# A minibinder against a bacterial WG repeat-containing protein

The binder covers a surface of the bacterial WG repeat-containing protein that is built mostly from loops. This surface combines a cluster of acidic side chains, a neighbouring patch of aromatic, aliphatic and polar residues, and a hydrophobic N-terminus. The 93-residue minibinder meets it mainly with helices 1 and 3.

Target sequence: MLNEITLIMAKKDDLWGVINLKGETVVNFEFKEVTVHEDFDLIQVENESGVGFYDTNGKKLVPCSYKDSKRPFGYNHIPVLNEFWGLIDRNGNYIIKDNYLDIEGFINRNMIFLKNVEKKWGAVNVNLNLIIPFVYDDIRIVW

Starting binder sequence: MSPTEKSRQEFKERLKKLIENIREILKYIEEHGNGTEEEIEFLEEGEEILEEILSIISDPEMTDEEFKVYGFVSGESYVVIKKRVREIVRRLN

Backbone model:
């Protein structure tokens, strides 16, 4: 039998945490929600202060402070919401400052779509070069 | 150790672990004869890519600034390879 999933999201005393297959605690049982993003070696957590992140070894990467997040776009591309959407790396440093009404990322296709405060959609690549100008009122991505 | 150097060492360990897993899977396939040609080719190419990344980021002359750029791009290669490796493991089990 080949190795596969090693992490379990578990609730104890009405709080969520993460354990491994030996029952050892990876993330303490202190969150109202946890989500394991195994493909990205990332664990999203939420408490009363907001959303934060751990790695899959249980190391705290980003303290809980954001109002929301989405599924990671890549290993170092994590969408986060304060008043506006932005993009952070695994260390919590902004790649794209939180200045956007919405964000969608497709890092394996080298595209990050952004809705600016004028409610126009555009896109940049991962190096933040403009690919699609901010002139579109709406987009629908077909893959 | 700087935060960047700490991130670099952690990424090196993740690369080593995935390389080891790929080698184990290739050995399993060889023993059981149960891998497709596409799967074997992907695993072999994936291992080579990961080994090259590991070699590059293990260069003591690579600066923190160089790692921030290279690690960003190579992190995405790691995710793509890991995802397919996990899919292959699920099929084999």
């Amino acid at each position: 039998m080949l190795n596969e999933i090693t992490l379990i999201m578990a609730k104890k005393d009405d709080l969520w945490g993460v354990i491994n297959l030996k029952g050892e605690t990876v993330v303490n049982f202190e969150f109202k929600e946890v989500t394991v993003h195994e493909d990205f070696d990332l664990i999203q957590v939420e408490n009363e202060s907001g959303v934060g992140f751990y790695d899959t070894n249980g190391k705290k990467l980003v303290p809980c402070s954001y109002k929301d997040s989405k599924r990671p776009f890549g290993y170092n591309h994590i969408p986060v919401l304060n008043e506006f959407w932005g993009l952070i790396d695994r260390n919590g440093n902004y790649i794209i400052k939180d200045n956007y009404l919405d964000i969608e990322g497709f890092i394996n296709r080298n595209m990050i779509f952004l809705k600016n405060v004028e409610k126009k959609w555009g896109a940049v690549n991962v190096n933040l070069n403009l690919i699609i100008p901010f002139v579109y009122d709406d987009i629908r991505i077909v893959w | 150790m700087s935060p960047t150097e700490k991130s670099r060492q952690e990424f090196k360990e993740r690369l080593k672990k995935l390389i080891e897993n790929i080698r184990e899977i290739l050995k399993y396939i060889e023993e059981h004869g149960n891998g497709t040609e596409e799967e074997i080719e992907f695993l072999e190419e994936g291992e080579e890519i990961l080994e090259e990344i590991l070699s590059i980021i293990s260069d003591p002359e690579m600066t923190d600034e160089e790692f921030k750029v290279y690690g960003f791009v190579s992190g995405e290669s790691y995710v793509v390879i890991k995802k397919r490796v996990r899919e292959i493991v699920r099929r084999l089990n």

All structures, and the effect of each substitution, are inferred from computational prediction rather than measured.

## The acidic cluster and its rim

Carrying E10Y in helix 1, the round 1 binder is predicted to bind less well than the starting design, which remains the current lead. Binder E10 forms a salt bridge with target K59, although it also lies near the like-charged target D55. Tyrosine gives up that bridge, but the variant cannot be placed reliably, so its own contacts are unknown.

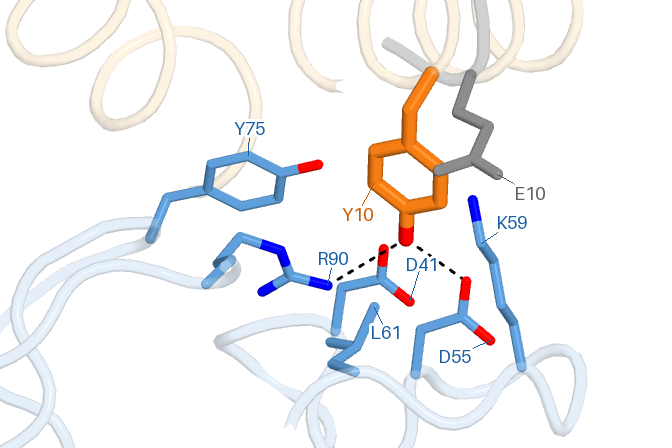
E10Y near target D55, K59 and L61, with the old side chain in gray, the new one in orange and target residues in blue. In every panel, a dashed line is a polar contact in that particular model; the text follows the consensus of the predictions, so the two can differ.

Round 2 tests Y78F in helix 3, and the predicted consequence for complex formation is a large loss. Binder Y78 rests against target D41 and Y75 and hydrogen-bonds to D41. The variant has no dependable pose, but phenylalanine lacks only the hydroxyl, which suggests that this hydrogen bond matters.

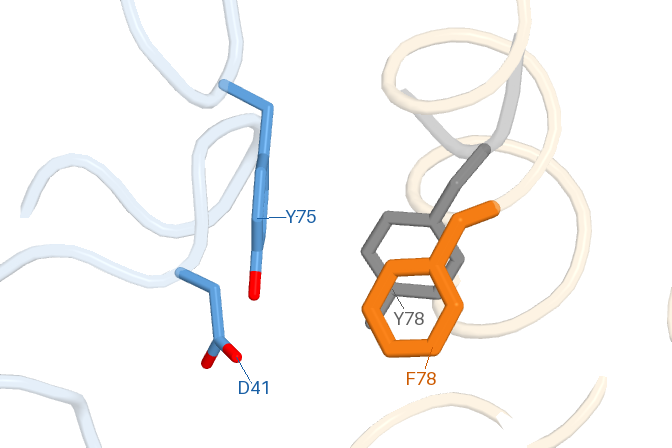
Y78F beside target D41 and Y75.

Introducing S7E into helix 1 in round 3 gives a predicted improvement in binding, and the variant becomes the current lead. Serine and glutamate both hydrogen-bond to target N91, so the contacts alone do not explain the gain. The longer reach or negative charge of glutamate may suit the site.

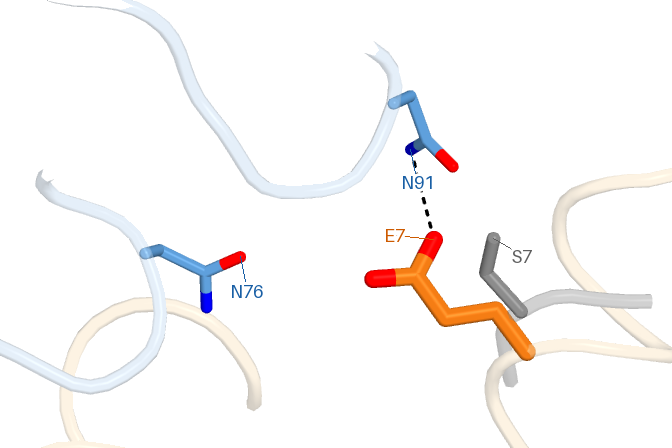
S7E near target N76 and N91.

In round 4, E10Q is expected to leave the binder far less able to bind the target. Glutamine keeps roughly the shape of glutamate but cannot form its salt bridge with target K59. That loss plausibly outweighs any relief of repulsion from target D55, though no reliable pose is available to confirm it.

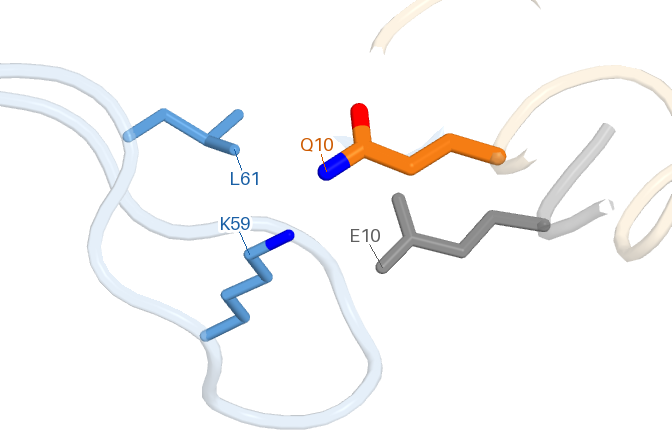
E10Q beside target K59 and L61.

As a variant of the current lead, R14K in round 5 is predicted to be a far weaker binder. From helix 1, R14 forms salt bridges with target D41 and D55 and hydrogen bonds with target T56 and Y75. The variant's placement is uncertain. Because lysine retains the charge, the branched guanidinium group, which can engage several partners at once, probably matters.

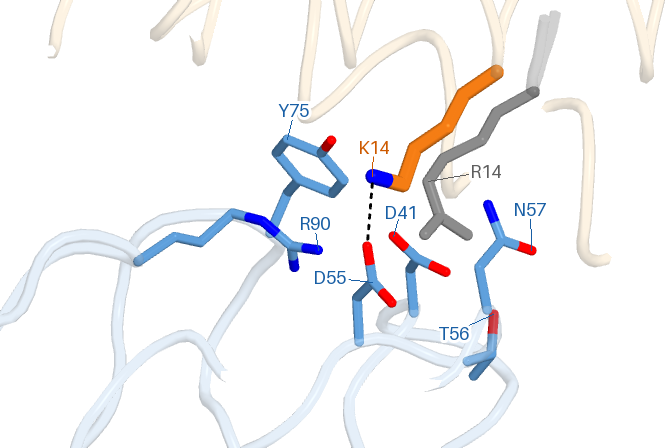
R14K among target D41, D55, T56 and Y75.

## The edges of the interface

Carrying E7K, the round 6 binder is severely impaired in predicted binding relative to the current lead. The glutamate that hydrogen-bonds to target N91 gives way to a positive side chain that cannot accept a hydrogen bond. Either difference could be responsible, as the modelled complex is too uncertain to interpret.

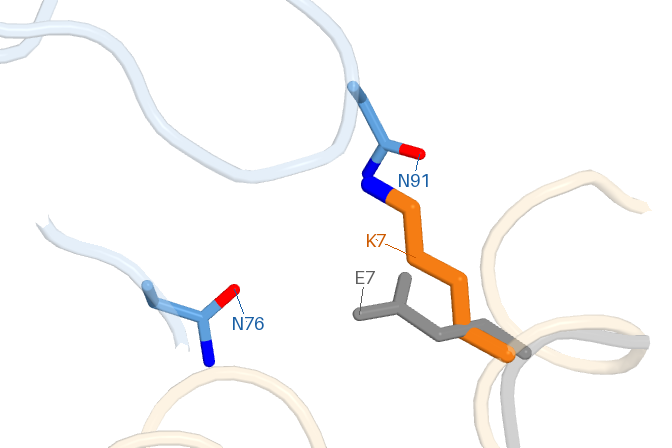
E7K laid onto the earlier design's pose, near target N76 and N91.

Round 7 makes the substitution R90M in binder helix 3, and the computed consequence is a large loss of binding. Binder R90 has no stable contact with the target, and the variant has no trustworthy pose. Contacts therefore leave this result unexplained.

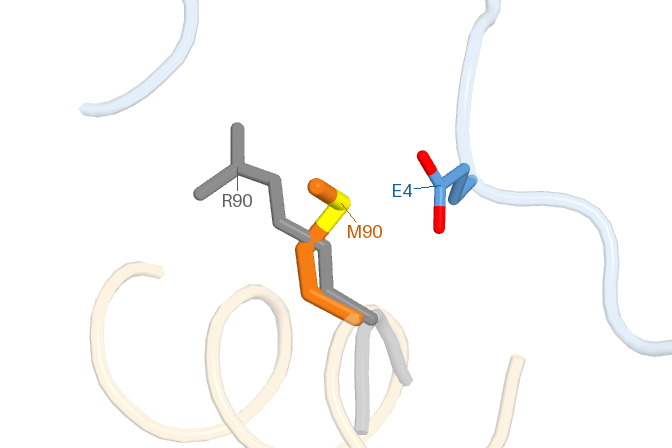
Binder R90M laid onto the earlier design's pose, near target E4.

Introducing E7N in round 8 brings a steep decline in predicted binding. Asparagine keeps the hydrogen bond to target N91, but binder E76 loses its packing against target Y75 and its hydrogen bonds to target H77 and the N76 backbone. The interface may shift, although these losses need not be the cause of the decline.

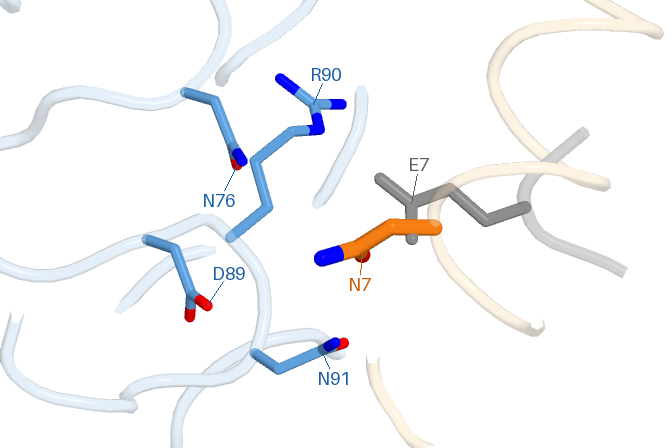
E7N near target N76, D89, R90 and N91.

## The Y75 loop and the target's N-terminus

In round 9, G71L in helix 3 is expected to leave the binder better able to bind, and it joins S7E in the current lead. Glycine only grazes target N76, whereas leucine lies against target Y75, and binder Y28 gains contact with target M1. Added hydrophobic packing is the likely benefit. Binder E76 loses the same contacts as in round 8, so they appear dispensable here.

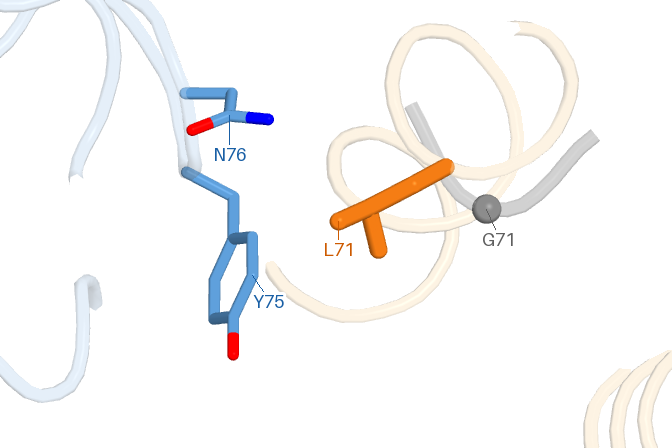
G71L beside target Y75 and N76.

As a variant of the current lead, N21R in round 10 is predicted to be about equally effective and is not retained. In helix 1, N21 has no lasting target contact, while arginine reaches the backbone of target N3. The new hydrogen bond may only repay the cost of ordering a long, flexible side chain.

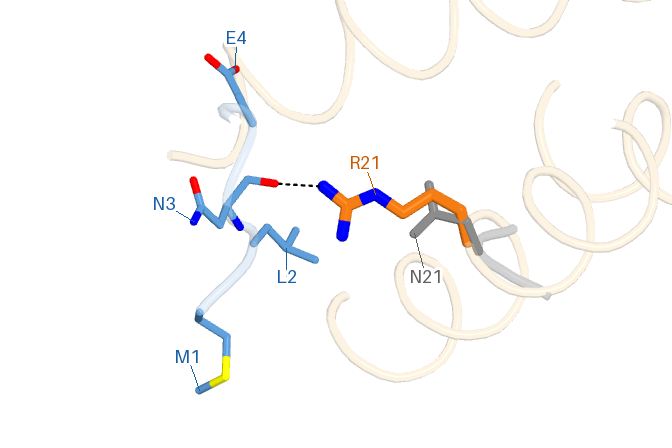
N21R near target M1, L2, N3 and E4.

## Helix 1 and the target's D55 loop

Carrying E10Y, the round 11 binder shows improved predicted binding and becomes the current lead. In place of the salt bridge to target K59, tyrosine packs against target D55 and N57 and hydrogen-bonds to both the backbone and side chain of target T56. The repulsion from D55 disappears, while binder R14 gives up its D55 salt bridge and its contacts with target Y75. The same substitution is unfavourable in round 1, so its value apparently depends on S7E, G71L or both.

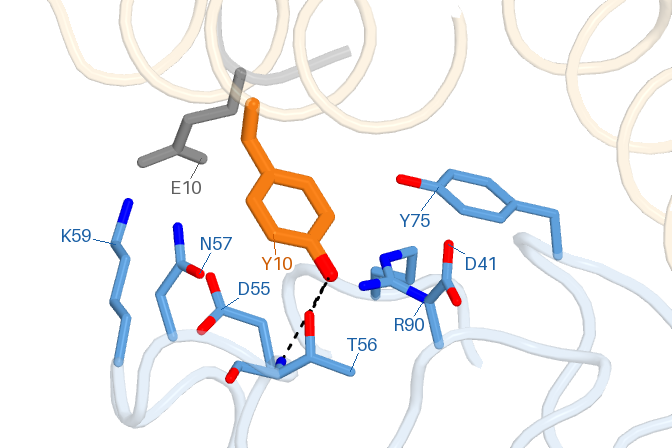
E10Y among target D55, T56, N57 and K59.

Round 12 tests E13D in helix 1, with essentially no predicted consequence for complex formation, and the current lead is kept. Neither acidic side chain holds a steady target contact. Binder V80 loses its packing against target N108, apparently at little cost.

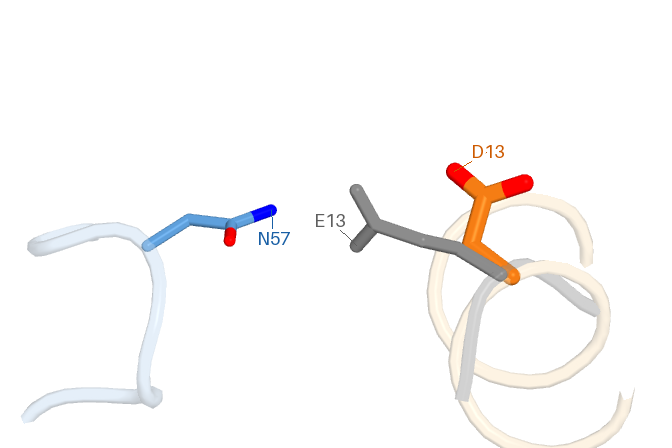
E13D near target N57.

Introducing R14H in round 13 produces a decline in modelled binding. Histidine touches target D41 and D55 and hydrogen-bonds to D55, but lacks arginine's salt bridge to D41. Binder Y10 also trades target T56 and N57 for target K59 and L61, and binder L71 gains contact with target N76. The new contacts seem not to compensate for those lost.

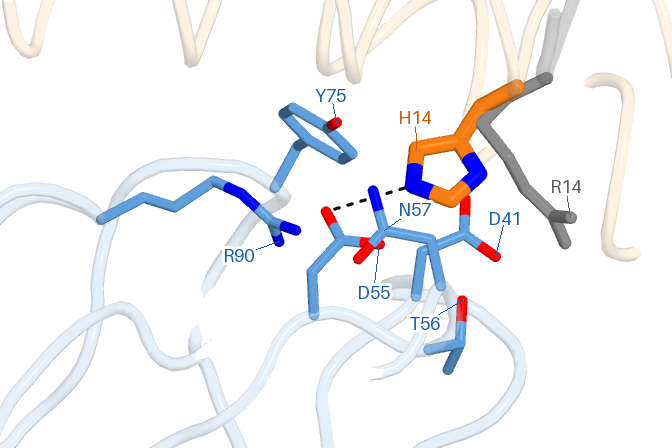
R14H among target D41, D55, T56 and N57.

In round 14, Y10Q is expected to leave the binder much less able to bind. Glutamine rests only on target K59, abandoning tyrosine's contacts with target D55, T56 and N57, and binder V80 parts from target N108. Binder R14 regains target D55 and Y75, which suggests that those contacts cannot replace the tyrosine's hold on the loop.

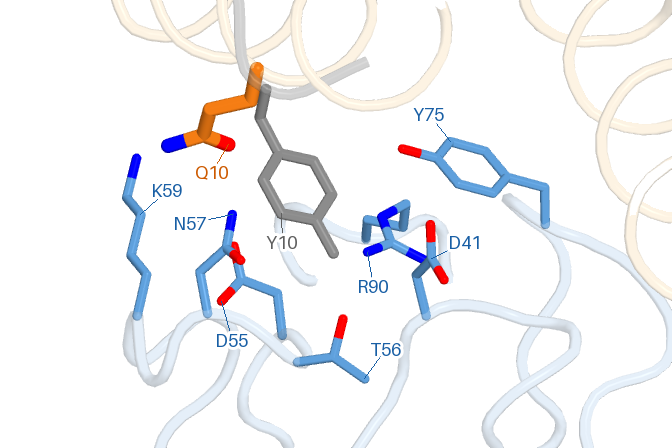
Y10Q among target D55, T56, N57 and K59.

## The contact face of helix 3

As a variant of the current lead, E76P in round 15 is predicted to be a far weaker binder. Binder E76 lies against target G74 and I107, and the variant cannot be positioned with confidence. Proline lacks a backbone amide hydrogen and probably distorts a helix that supplies much of the interface.

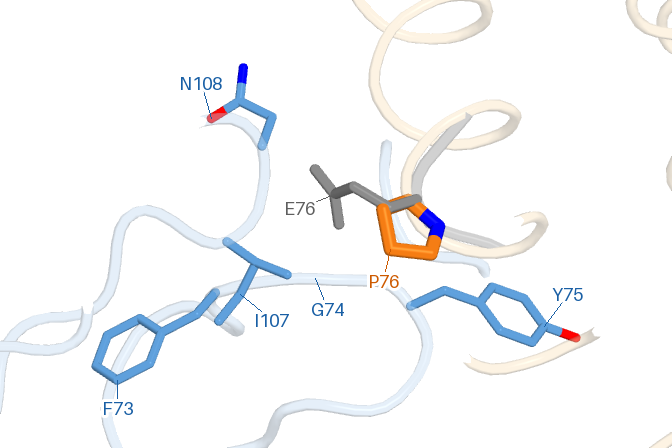
E76P laid onto the earlier design's pose, near target G74, Y75 and I107.

Carrying R86N, the round 16 binder is greatly impaired in predicted binding. Binder R86 lies along target E38 and forms a salt bridge with target D39. No reliable pose emerges, but the short, neutral asparagine cannot form that bridge and may not reach the acidic loop.

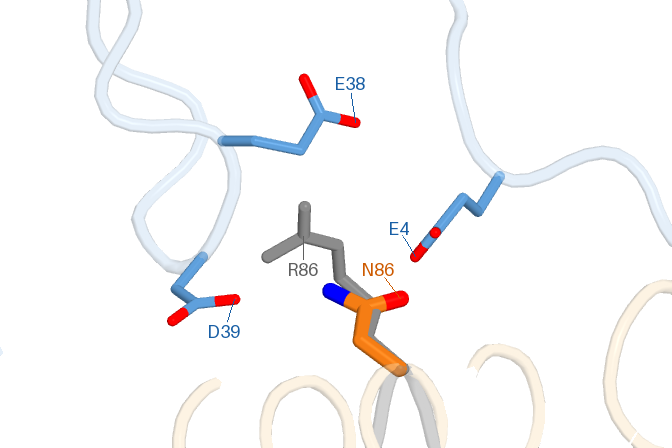
R86N laid onto the earlier design's pose, near target E4, E38 and D39.

## The whole interface

The best design carries S7E, E10Y and G71L. Its interface is modelled with confidence, and it is predicted to bind far better than the starting design.

Final binder sequence: MSPTEKERQYFKERLKKLIENIREILKYIEEHGNGTEEEIEFLEEGEEILEEILSIISDPEMTDEEFKVYLFVSGESYVVIKKRVREIVRRLN

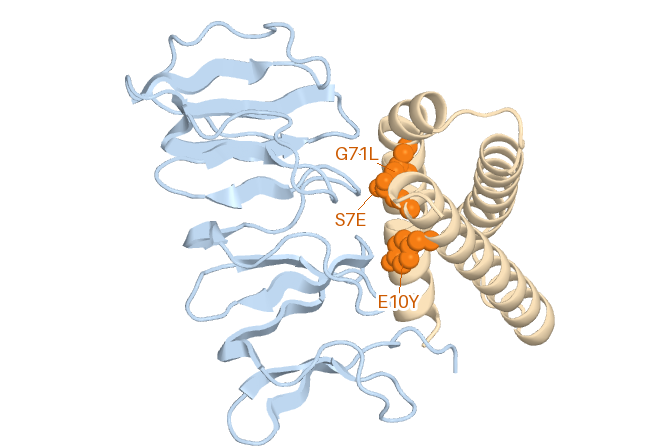
The final complex, with the target in pale blue, the binder in pale orange and the side chains that differ from the start as orange spheres.

The predictions favour a binder that meets the target's acidic cluster with long basic side chains and hydrogen-bond donors. Binder R14 and the Y78 hydroxyl engage target D41, and binder R86 pairs with target D39. They also favour glutamate at binder position 7, leucine at 71 against target Y75 and, with those two present, tyrosine at 10 against the target's D55 loop.

Other modelled contacts remain untested by substitution. Binder K82 bridges target E38 and D41, binder F11, F72 and V79 pack around the target's Y75 loop, and binder I25, Y28, V89 and L92 surround target L2.

The predictions disfavour lysine or histidine at binder position 14, lysine or asparagine at 7, glutamine at 10, phenylalanine at 78, proline at 76 and asparagine at 86. They also favour keeping binder R90 over methionine, so a position without a steady target contact is not necessarily free to change.